User: The target is the Cupin 2 conserved barrel domain-containing protein from Alphaproteobacteria.
Target sequence: MTAPRDLPYTITGRDLVSQIQDLRVQILTLSDGECIPWHFHSTVYDIFVCLQGITRIKTRGPDAQYFLAAGEHCTVAPNTAHEVSCQDTQGCKFVLVQGIGAHDFNLAGNAIAADNL
Starting antibody, heavy and light variable domains: VH: DVQLQESGPSLVKPSQTLSLTCSVTGDAIGNKRWSWIRKFPGNRLEYMGYVYPTGYADYNPSLKSRISITRDTSKNQYYLDLNSVTTEDTATYYCANGSFAYWGQGTLVTVSA VL: DIVLTQSPATLSVTPGNSVSLSCRASQSVDRILHWYQQKSHESPRLLIKYATRSVSGIPSRFRGRGRGTRFRLSINSVETEDFGMYFCQQMMDDPYTFGGGTKLEIK

Folding the sequences together gives this model.
Amino acid sequence: MTAPRDLPYTITGRDLVSQIQDLRVQILTLSDGECIPWHFHSTVYDIFVCLQGITRIKTRGPDAQYFLAAGEHCTVAPNTAHEVSCQDTQGCKFVLVQGIGAHDFNLAGNAIAADNL
Amino acid sequence: DVQLQESGPSLVKPSQTLSLTCSVTGDAIGNKRWSWIRKFPGNRLEYMGYVYPTGYADYNPSLKSRISITRDTSKNQYYLDLNSVTTEDTATYYCANGSFAYWGQGTLVTVSA
Amino acid sequence: DIVLTQSPATLSVTPGNSVSLSCRASQSVDRILHWYQQKSHESPRLLIKYATRSVSGIPSRFRGRGRGTRFRLSINSVETEDFGMYFCQQMMDDPYTFGGGTKLEIK
Repeated sequence: MTAPRDLPYTITGRDLVSQIQDLRVQILTLSDGECIPWHFHSTVYDIFVCLQGITRIKTRGPDAQYFLAAGEHCTVAPNTAHEVSCQDTQGCKFVLVQGIGAHDFNLAGNAIAADNL
Repeated sequence: DVQLQESGPSLVKPSQTLSLTCSVTGDAIGNKRWSWIRKFPGNRLEYMGYVYPTGYADYNPSLKSRISITRDTSKNQYYLDLNSVTTEDTATYYCANGSFAYWGQGTLVTVSA
Repeated sequence: DIVLTQSPATLSVTPGNSVSLSCRASQSVDRILHWYQQKSHESPRLLIKYATRSVSGIPSRFRGRGRGTRFRLSINSVETEDFGMYFCQQMMDDPYTFGGGTKLEIK
């Protein structure tokens, strides 16, 4: 059971589908221009499954971009910095599945010192 | 409706810093990405960069040594600073939202001795 | 950088006729290609996202097609308000780049 944490970003929707000891499943909704800023997880994989619109996931180390339409998916490994965004006035909605490990959120990139971590 | 408005000087001397403000109304800037784009004489458009909710910014590599994009969420504004300008930086500067669906009206900045 | 080449540079058309504007990418951008209109003294207006998806509020006479390296914007039955510049843009790879534009003008 992970206690809620204040995240350094806000998005239109975050619905907890299920949380058990080894699994967290959420449905996230991003409006136009909203994003989950550059971050990484120390131990969990992120599995993204798009439900509606186009979900963009960009990674570094390795560098890649994914543009997921409904039904498409991708996986981001631990310690891989990534950002998630929606660039469509209609927004996007996706499932985020996180498995075994700490469900942490570690800021990455060239942030202002006050926004770092 | 989201509205964006550029403001700043229309004339900047070579070697100085070009500084522009984008004022946003109809939406809060704090949880979204925001961009600057410029249009040179001759209709060439150039993406300049984004600023993220954390204050992190991604820049066009061609500008990375001299560009800074920052924000002030309490004023609902974000900013462009372009250092060491030359006459080749003469352009119309636009602010735009993350999807490029909403653009400001543009402001012409001339770099001239 | 991915170069987008638009052709023709200028296209003259009589209102009521249909036209097709071309954009070619120097490498695949899959479907991550967007179209903008810019009239004199106005800011760019987003018409089409992801090669084929109309933006809300854009007339249905504007249609995009293509994938990979070759893209077209069709305007069926051109109206007098359609004259101006048209730009394609890729957001597949950094840095994002625009085409040089096609000027649509009255014949």
Residues are numbered sequentially along each chain, with H: and L: marking the antibody's. Every structure, gain, loss and tie discussed here is a computed estimate, not a measurement. In the first round, what does H:Y56Q/H:G98A do?

Advisor: In the parent sequence, H:Tyr56 packs on the target's Trp38, Gly109 and Asn110 and hydrogen-bonds to its Arg60. H:Gly98 only grazes target Gly33 and Gln87. Together the changes give a clear predicted gain, so both carry forward. H:Gln56 trades the ring's packing for a hydrogen bond to the backbone of target Ala108, while H:Ala98 still makes only light contact. A polar amide probably suits the exposed backbone here, but the round cannot divide the credit.

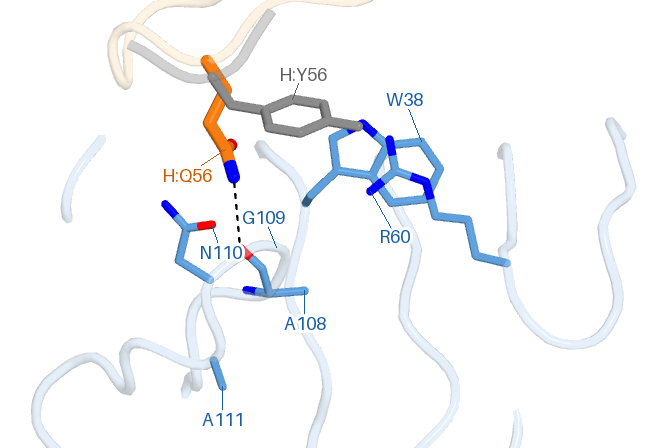
H:Y56Q beside target residues Trp38, Arg60 and Ala108, with the old side chain in gray, the new one in orange and the target in blue. Here and below, any dashes link polar atoms that lie close in one sampled model; only those that persist from model to model count as bonds in the text.

User: Next is H:N31Y/H:R33H. What do those two residues do beforehand, and how does the pair fare?

Advisor: H:Asn31 packs on target Thr10. H:Arg33 pairs backbone to backbone with target Gly33, packs on Cys35 and hydrogen-bonds to Gln87, although it also sits near the like-charged Arg56. The result is a large predicted loss, and the parent sequence stays. H:Tyr31 adds contact with target Tyr9, and H:His33 keeps the backbone pairing and gains a hydrogen bond to Glu83. What goes missing is the bond to Gln87 and, probably, much of the positive charge, since histidine is often neutral. That may matter beside an acidic residue, though the two changes are not separated.

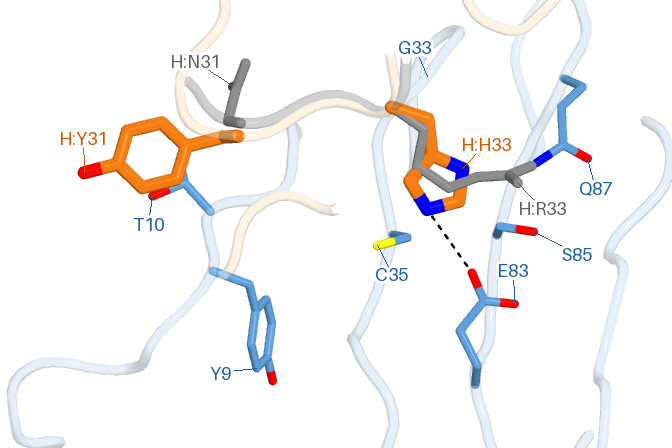
H:R33H and H:N31Y near target residues Thr10, Gly33, Cys35 and Glu83.

User: What about H:K32R/H:R33Y, which touches position 33 again?

Advisor: H:Lys32 packs on target Gly33 and Glu34, and H:Arg33 has the contacts just described. This is another large predicted loss, so neither change is kept. The model settles on no trustworthy placement for the variant, so there are no new contacts to interpret. Tyrosine does remove the positive charge at position 33, which is a possible reason but not one the structure can confirm.

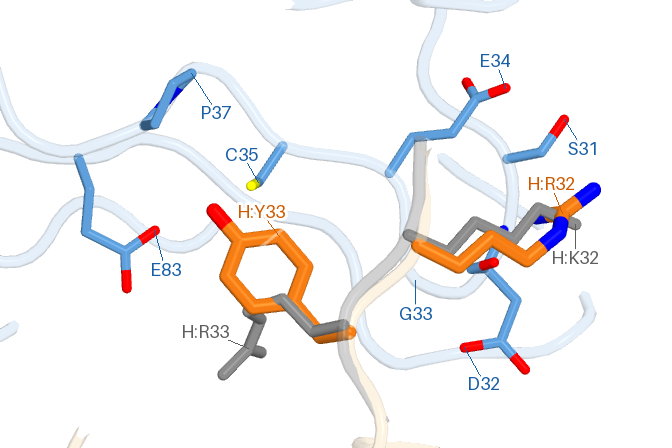
H:R33Y and H:K32R laid onto the earlier design's pose, near target residues Asp32, Gly33, Glu34 and Glu83.

User: Suppose position 32 becomes aromatic while the light chain loses a charge: H:K32F/L:R53N?

Advisor: H:Lys32 lies against target Gly33 and Glu34. L:Arg53 forms a salt bridge with target Asp88 and both packs on and hydrogen-bonds to Gln90. The prediction falls sharply, a large loss, and the parent sequence is unchanged. H:Phe32 still covers Gly33 and Glu34, but L:Asn53 has no lasting contact with the target. The shorter, neutral side chain cannot replace arginine's salt bridge, a likely contributor, though H:K32F may share the blame.

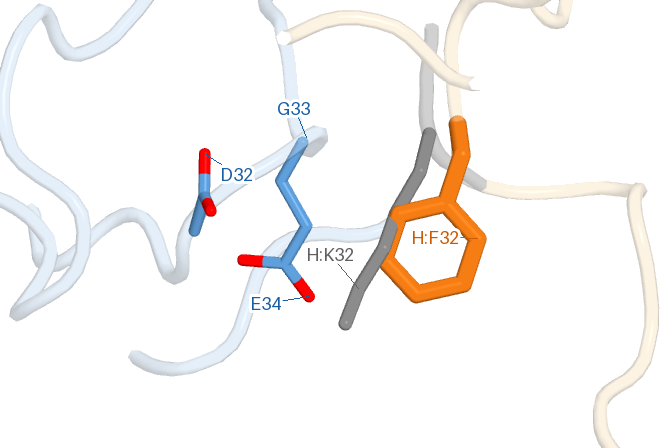
H:K32F near target residues Asp32, Gly33 and Glu34.

User: Now a pair of hydrophobic positions, H:P53G/L:I32L. What changes?

Advisor: H:Pro53 packs on target Cys35, and L:Ile32 packs on target Phe67. Again there is a large predicted loss, and nothing is carried forward. H:Gly53 loses its hold on Cys35, whereas L:Leu32 still packs on Phe67. Nearby, H:Tyr52 gives up its contacts with target Glu83. Glycine has no side chain to fill the space, which may explain part of the drop, but this pairing cannot say how much belongs to each change.

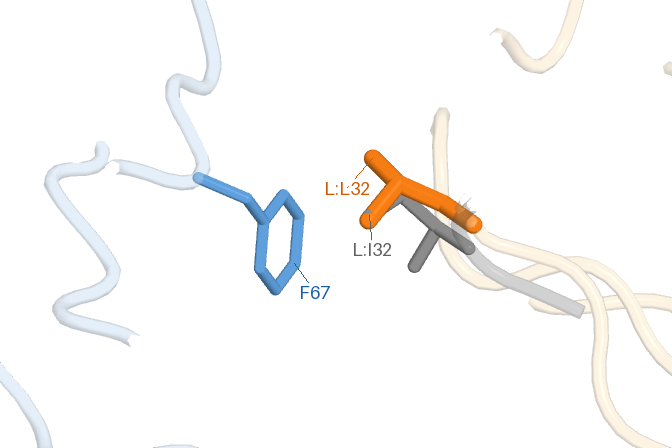
L:I32L against target Phe67.

User: Do two tyrosines matter in H:Y50Q/L:Y96F?

Advisor: H:Tyr50 just brushes target Gln87, and L:Tyr96 hydrogen-bonds to that same Gln87. This round is a predicted tie, so the parent sequence stays as it is. H:Gln50 has no steady contact, and L:Phe96, lacking the hydroxyl, merely grazes target Arg56. Elsewhere H:Gln56 picks up a bond to the backbone of Asn110 while H:Asp58 loses its salt bridge with the target's Lys58. The likeliest reading is that neither tyrosine contributes much here, unless the two effects cancel.

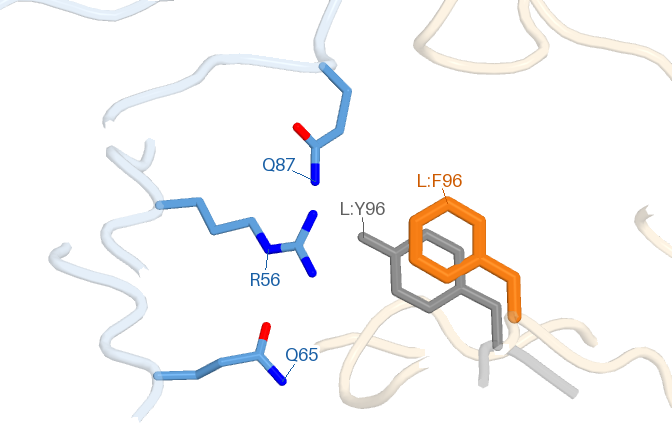
L:Y96F near target residues Arg56, Gln65 and Gln87.

User: And H:S99N/L:Y96W, with larger side chains at both places?

Advisor: H:Ser99 is well engaged: it hydrogen-bonds to target Asp32 through both its backbone and its side chain, and packs on Gln87 and Asp88. L:Tyr96 hydrogen-bonds to Gln87. The changes bring a large predicted loss and are dropped. No dependable pose emerges, so the new contacts are unknown. Added bulk in a close-fitting spot is a plausible cause, but it remains a guess, and the round does not show which change does the harm.

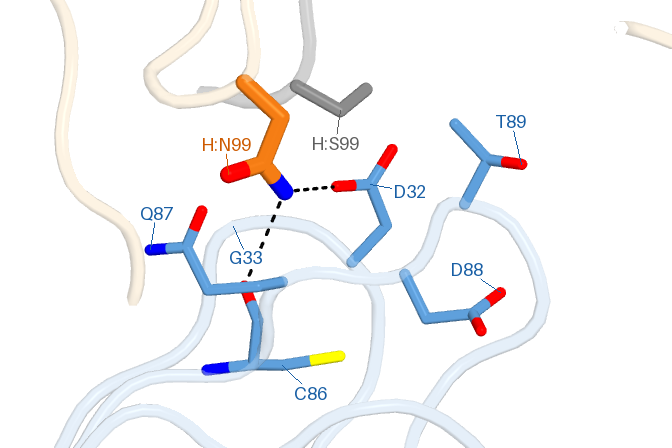
H:S99N near target residues Asp32, Gly33, Gln87 and Asp88.

User: Position 33 returns in H:R33K/H:D58F. Does a different basic residue work?

Advisor: H:Arg33 has its backbone pairing with target Gly33, its packing on Cys35 and its bond to Gln87. H:Asp58 forms a salt bridge with the target's Lys58 but lies close to Glu83, which carries the same charge. The computed outcome is level with the parent sequence, which is retained. H:Lys33 keeps everything except the Gln87 bond, and H:Phe58 makes only faint contact with target Ile112 and Ala114. Keeping the positive charge at 33 may be why this version holds up where histidine and tyrosine do not, although their partner changes differ too.

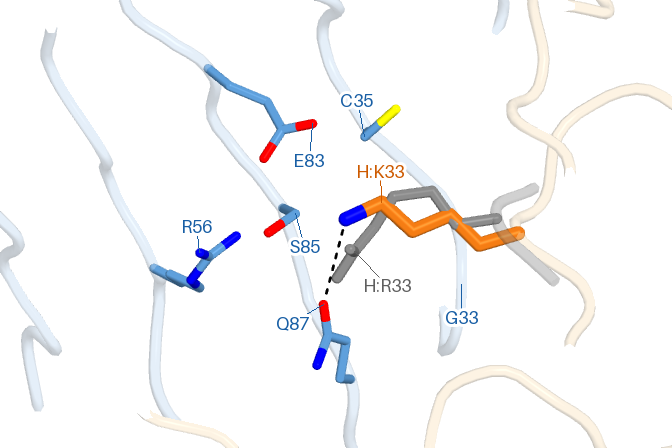
H:R33K near target residues Gly33, Cys35, Arg56, Glu83 and Gln87.

User: What does L:Y50T do by itself?

Advisor: L:Tyr50 packs on target Ile54 and Asp88. Swapping it for threonine produces no meaningful predicted shift, and the parent sequence stands. L:Thr50 only skims Ile54 and Gln87, as expected of a smaller side chain. H:Thr54 gains packing on target Pro8 and Leu107, while H:Arg33 loses its Gln87 bond, so the losses and gains may offset each other.

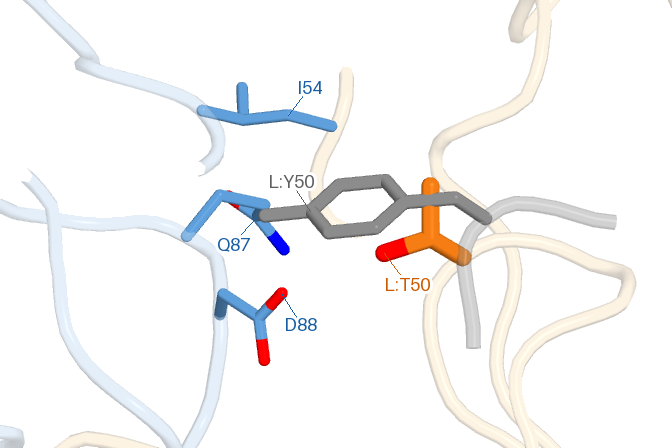
L:Y50T near target residues Ile54, Gln87 and Asp88.

User: How about H:K32Y/L:R53Q, revisiting two earlier positions?

Advisor: H:Lys32 still covers target Gly33 and Glu34, and L:Arg53 still has its salt bridge with Asp88 and its contacts with Gln90. The round ends in a predicted loss, plain rather than large, so the parent sequence remains. H:Tyr32 packs on the same two residues, but L:Gln53 barely meets Asp88. As with asparagine, a neutral side chain gives up the salt bridge, probably at a cost, and again position 32 changes alongside it.

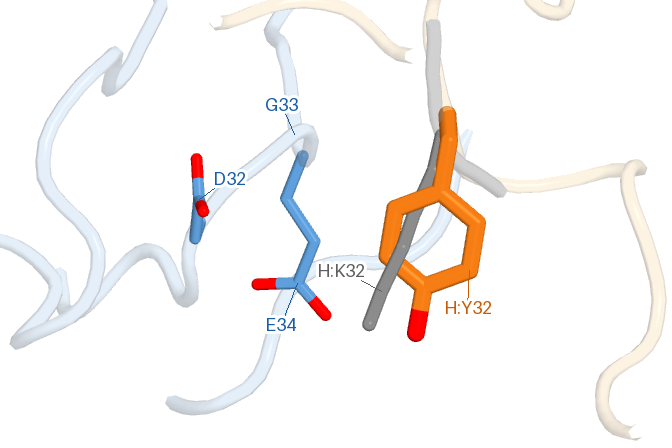
H:K32Y near target residues Asp32, Gly33 and Glu34.

User: H:D58L tests position 58 alone. What follows?

Advisor: H:Asp58 has the salt bridge with the target's Lys58 and the uneasy closeness to Glu83. Leucine here is a predicted tie, and it is not adopted. H:Leu58 packs on target Leu117 instead, and H:Arg33 turns to a salt bridge with Glu83 while losing its contacts with Cys35 and Gln87. Removing aspartate sacrifices an attraction and a repulsion together, which may be why the balance hardly moves.

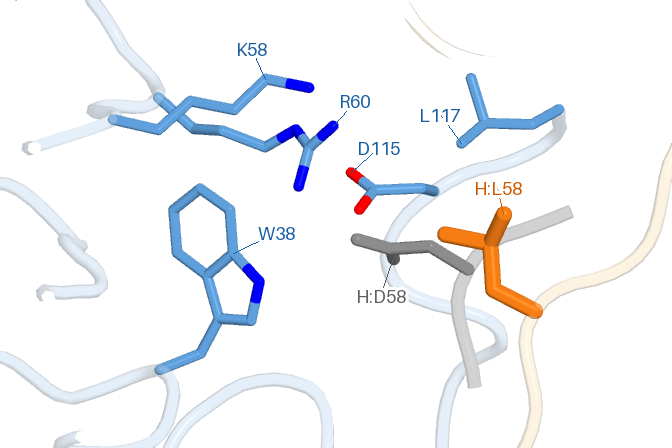
H:D58L near target residues Trp38, Lys58, Arg60 and Leu117.

User: Right beside it, what does H:A57Y do?

Advisor: H:Ala57 has no steady contact with the target. Tyrosine gives a clear predicted gain, and because it is the only change, the credit is its own. H:A57Y joins the parent sequence. The new side chain touches target Arg60, Asn110 and Ala111 only lightly, and H:Thr54 now packs on Pro8. A larger aromatic side chain probably covers more of this edge, but such slight contacts do not fully explain the gain.

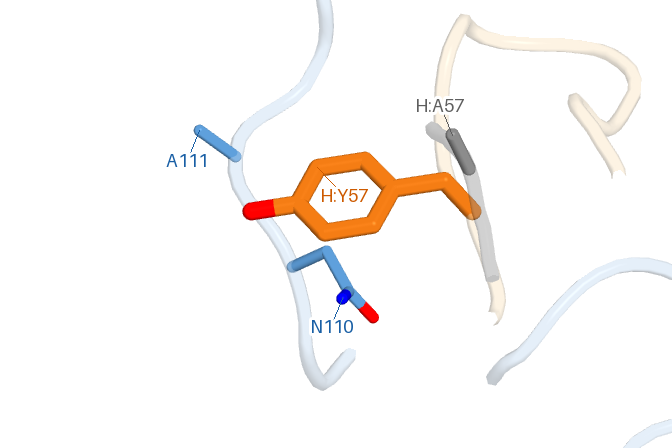
H:A57Y near target residues Asn110 and Ala111.

User: With that in place, what about H:K32R/L:Y96F?

Advisor: H:Lys32 packs on target Gly33 and Glu34, while L:Tyr96 now makes only light contact with Arg56, Gln65 and Gln87. The pair brings a predicted loss, and the parent sequence holds. H:Arg32 hydrogen-bonds to the backbone of target Asp32 and stays on Gly33, but no longer packs on Glu34. L:Phe96 just grazes Arg56. Keeping the charge at 32 evidently isn't enough here, and the contacts do not clearly say why.

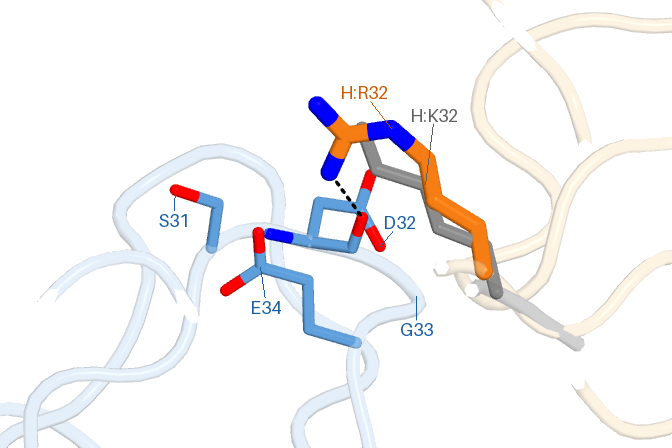
H:K32R near target residues Asp32, Gly33 and Glu34.

User: Does removing a charge with L:D93N matter?

Advisor: L:Asp93 scarcely reaches target Gln65. The prediction is even, with no reason to replace the parent sequence. L:Asn93 touches Gln65 just as lightly. A residue with so little contact probably has little influence, charged or not.

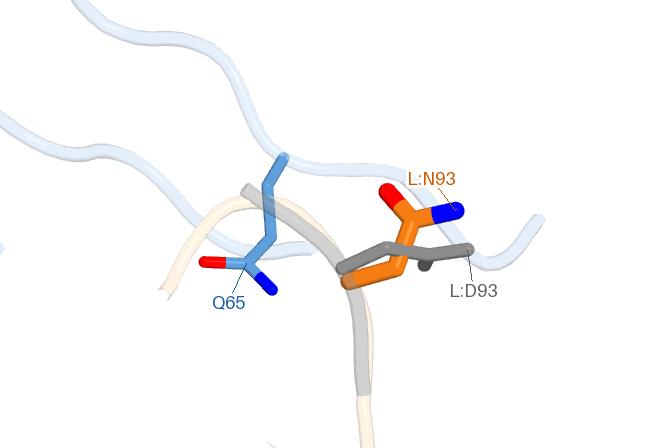
L:D93N near target Gln65.

User: What if the light chain's isoleucine becomes acidic, L:I32E?

Advisor: L:Ile32 packs on target Phe67. Glutamate is a predicted loss, and isoleucine stays. L:Glu32 still packs on Phe67 and even adds a hydrogen bond to Gln87, yet the heavy chain's bonds to Asp32 from H:Asn97 and H:Ser99 disappear. A charged group is probably a poor match for an aromatic ring, and the new bond does not make up for it.

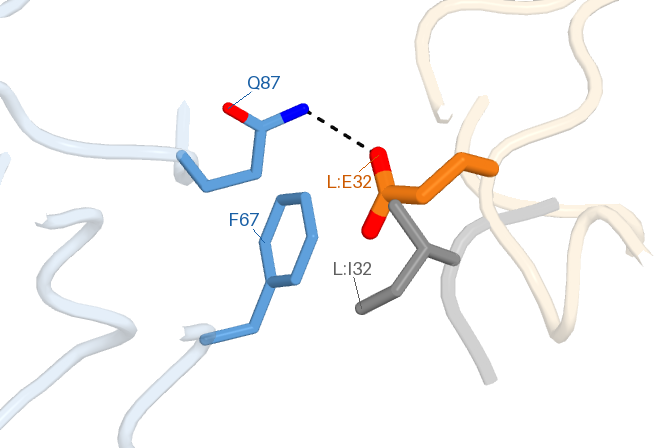
L:I32E near target residues Phe67 and Gln87.

User: And L:I32L, this time without a partner?

Advisor: The starting contact is the same, L:Ile32 on target Phe67. Even alone, leucine is a predicted loss, so the parent sequence is kept. L:Leu32 still packs on Phe67, but H:Arg33 loses its bond to Gln87 and H:Asn97 its bond to Asp32. Both side chains are greasy and equal in size, so the difference may lie in their shape.

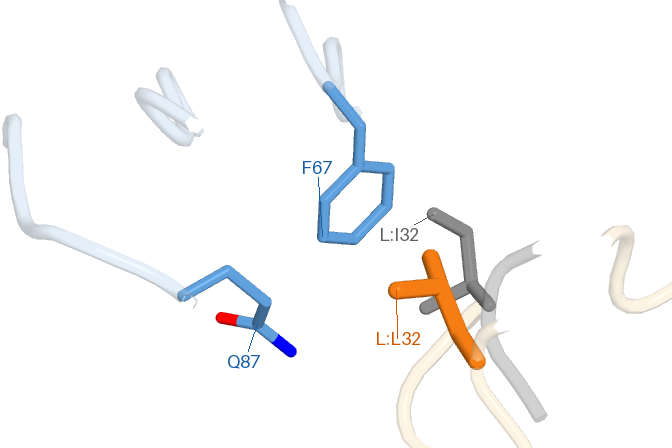
L:I32L near target residues Phe67 and Gln87.

User: What about H:N97L/L:D94T?

Advisor: H:Asn97 hydrogen-bonds to target Asp32, and L:Asp94 forms a salt bridge with the target's Lys58. The outcome is a large predicted loss, and both changes are rejected. H:Leu97 packs on Asp32 and Gly33, L:Thr94 barely touches Lys58, and the whole antibody shifts its pose. Each change removes a polar or charged partner, a likely reason, but their shares cannot be separated.

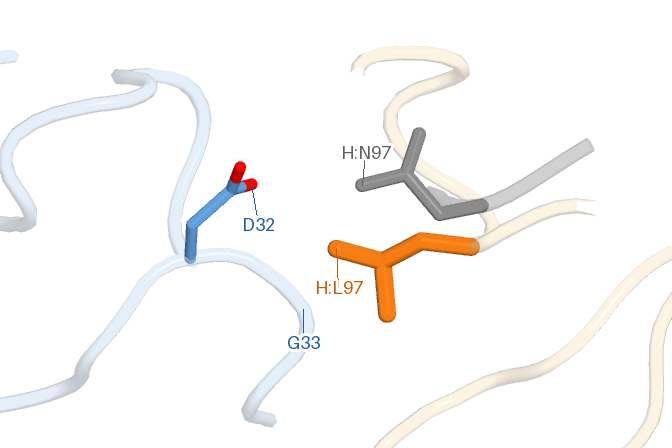
H:N97L near target residues Asp32 and Gly33.

User: Which sequence stands as the best, then?

Advisor: The parent sequence after H:A57Y. It carries H:Y56Q, H:A57Y and H:G98A, and compared with the start it is a large predicted gain.
Best design, heavy and light variable domains: VH: DVQLQESGPSLVKPSQTLSLTCSVTGDAIGNKRWSWIRKFPGNRLEYMGYVYPTGQYDYNPSLKSRISITRDTSKNQYYLDLNSVTTEDTATYYCANASFAYWGQGTLVTVSA VL: DIVLTQSPATLSVTPGNSVSLSCRASQSVDRILHWYQQKSHESPRLLIKYATRSVSGIPSRFRGRGRGTRFRLSINSVETEDFGMYFCQQMMDDPYTFGGGTKLEIK

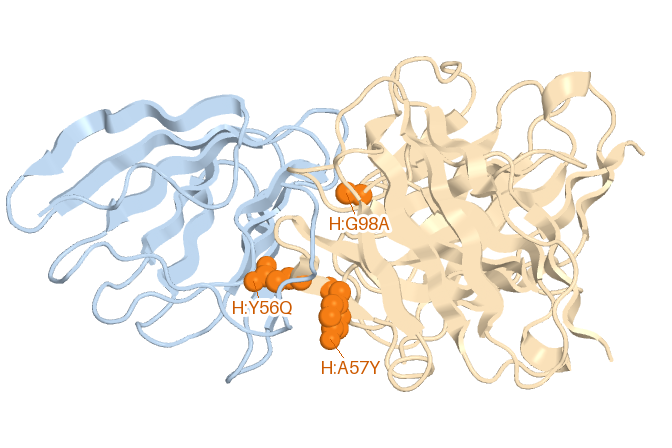
The whole final complex, with the target in pale blue, the antibody in pale orange and the side chains that differ from the start as orange spheres.

User: So what does this target want from a binder?

Advisor: The predictions favor a basic residue at H:33, beside target Gly33, Cys35 and Glu83: lysine holds level in its round, while histidine and tyrosine appear only in losing pairs. They also favor lysine at H:32, though every alternative there comes with a second change. Tyrosine at H:57 has the clearest support, and glutamine at H:56 looks good together with alanine at H:98.

On the light chain, isoleucine at L:32 suits Phe67 better than leucine or glutamate. Arginine at L:53, facing Asp88, seems worth keeping, as do H:Asn97 and H:Ser99 near Asp32 and L:Asp94 near Lys58, but those cases rest on paired changes. So does proline at H:53.

There is more freedom at H:58, L:50 and L:93, where single changes come out level, and probably at H:50. L:96 is less certain: phenylalanine appears in one tie and one loss, tryptophan in a large loss. The things to avoid are giving up charged partners, putting a charge against Phe67, and assuming that a new contact means a better design. Whether any of these antibodies really binds remains unknown.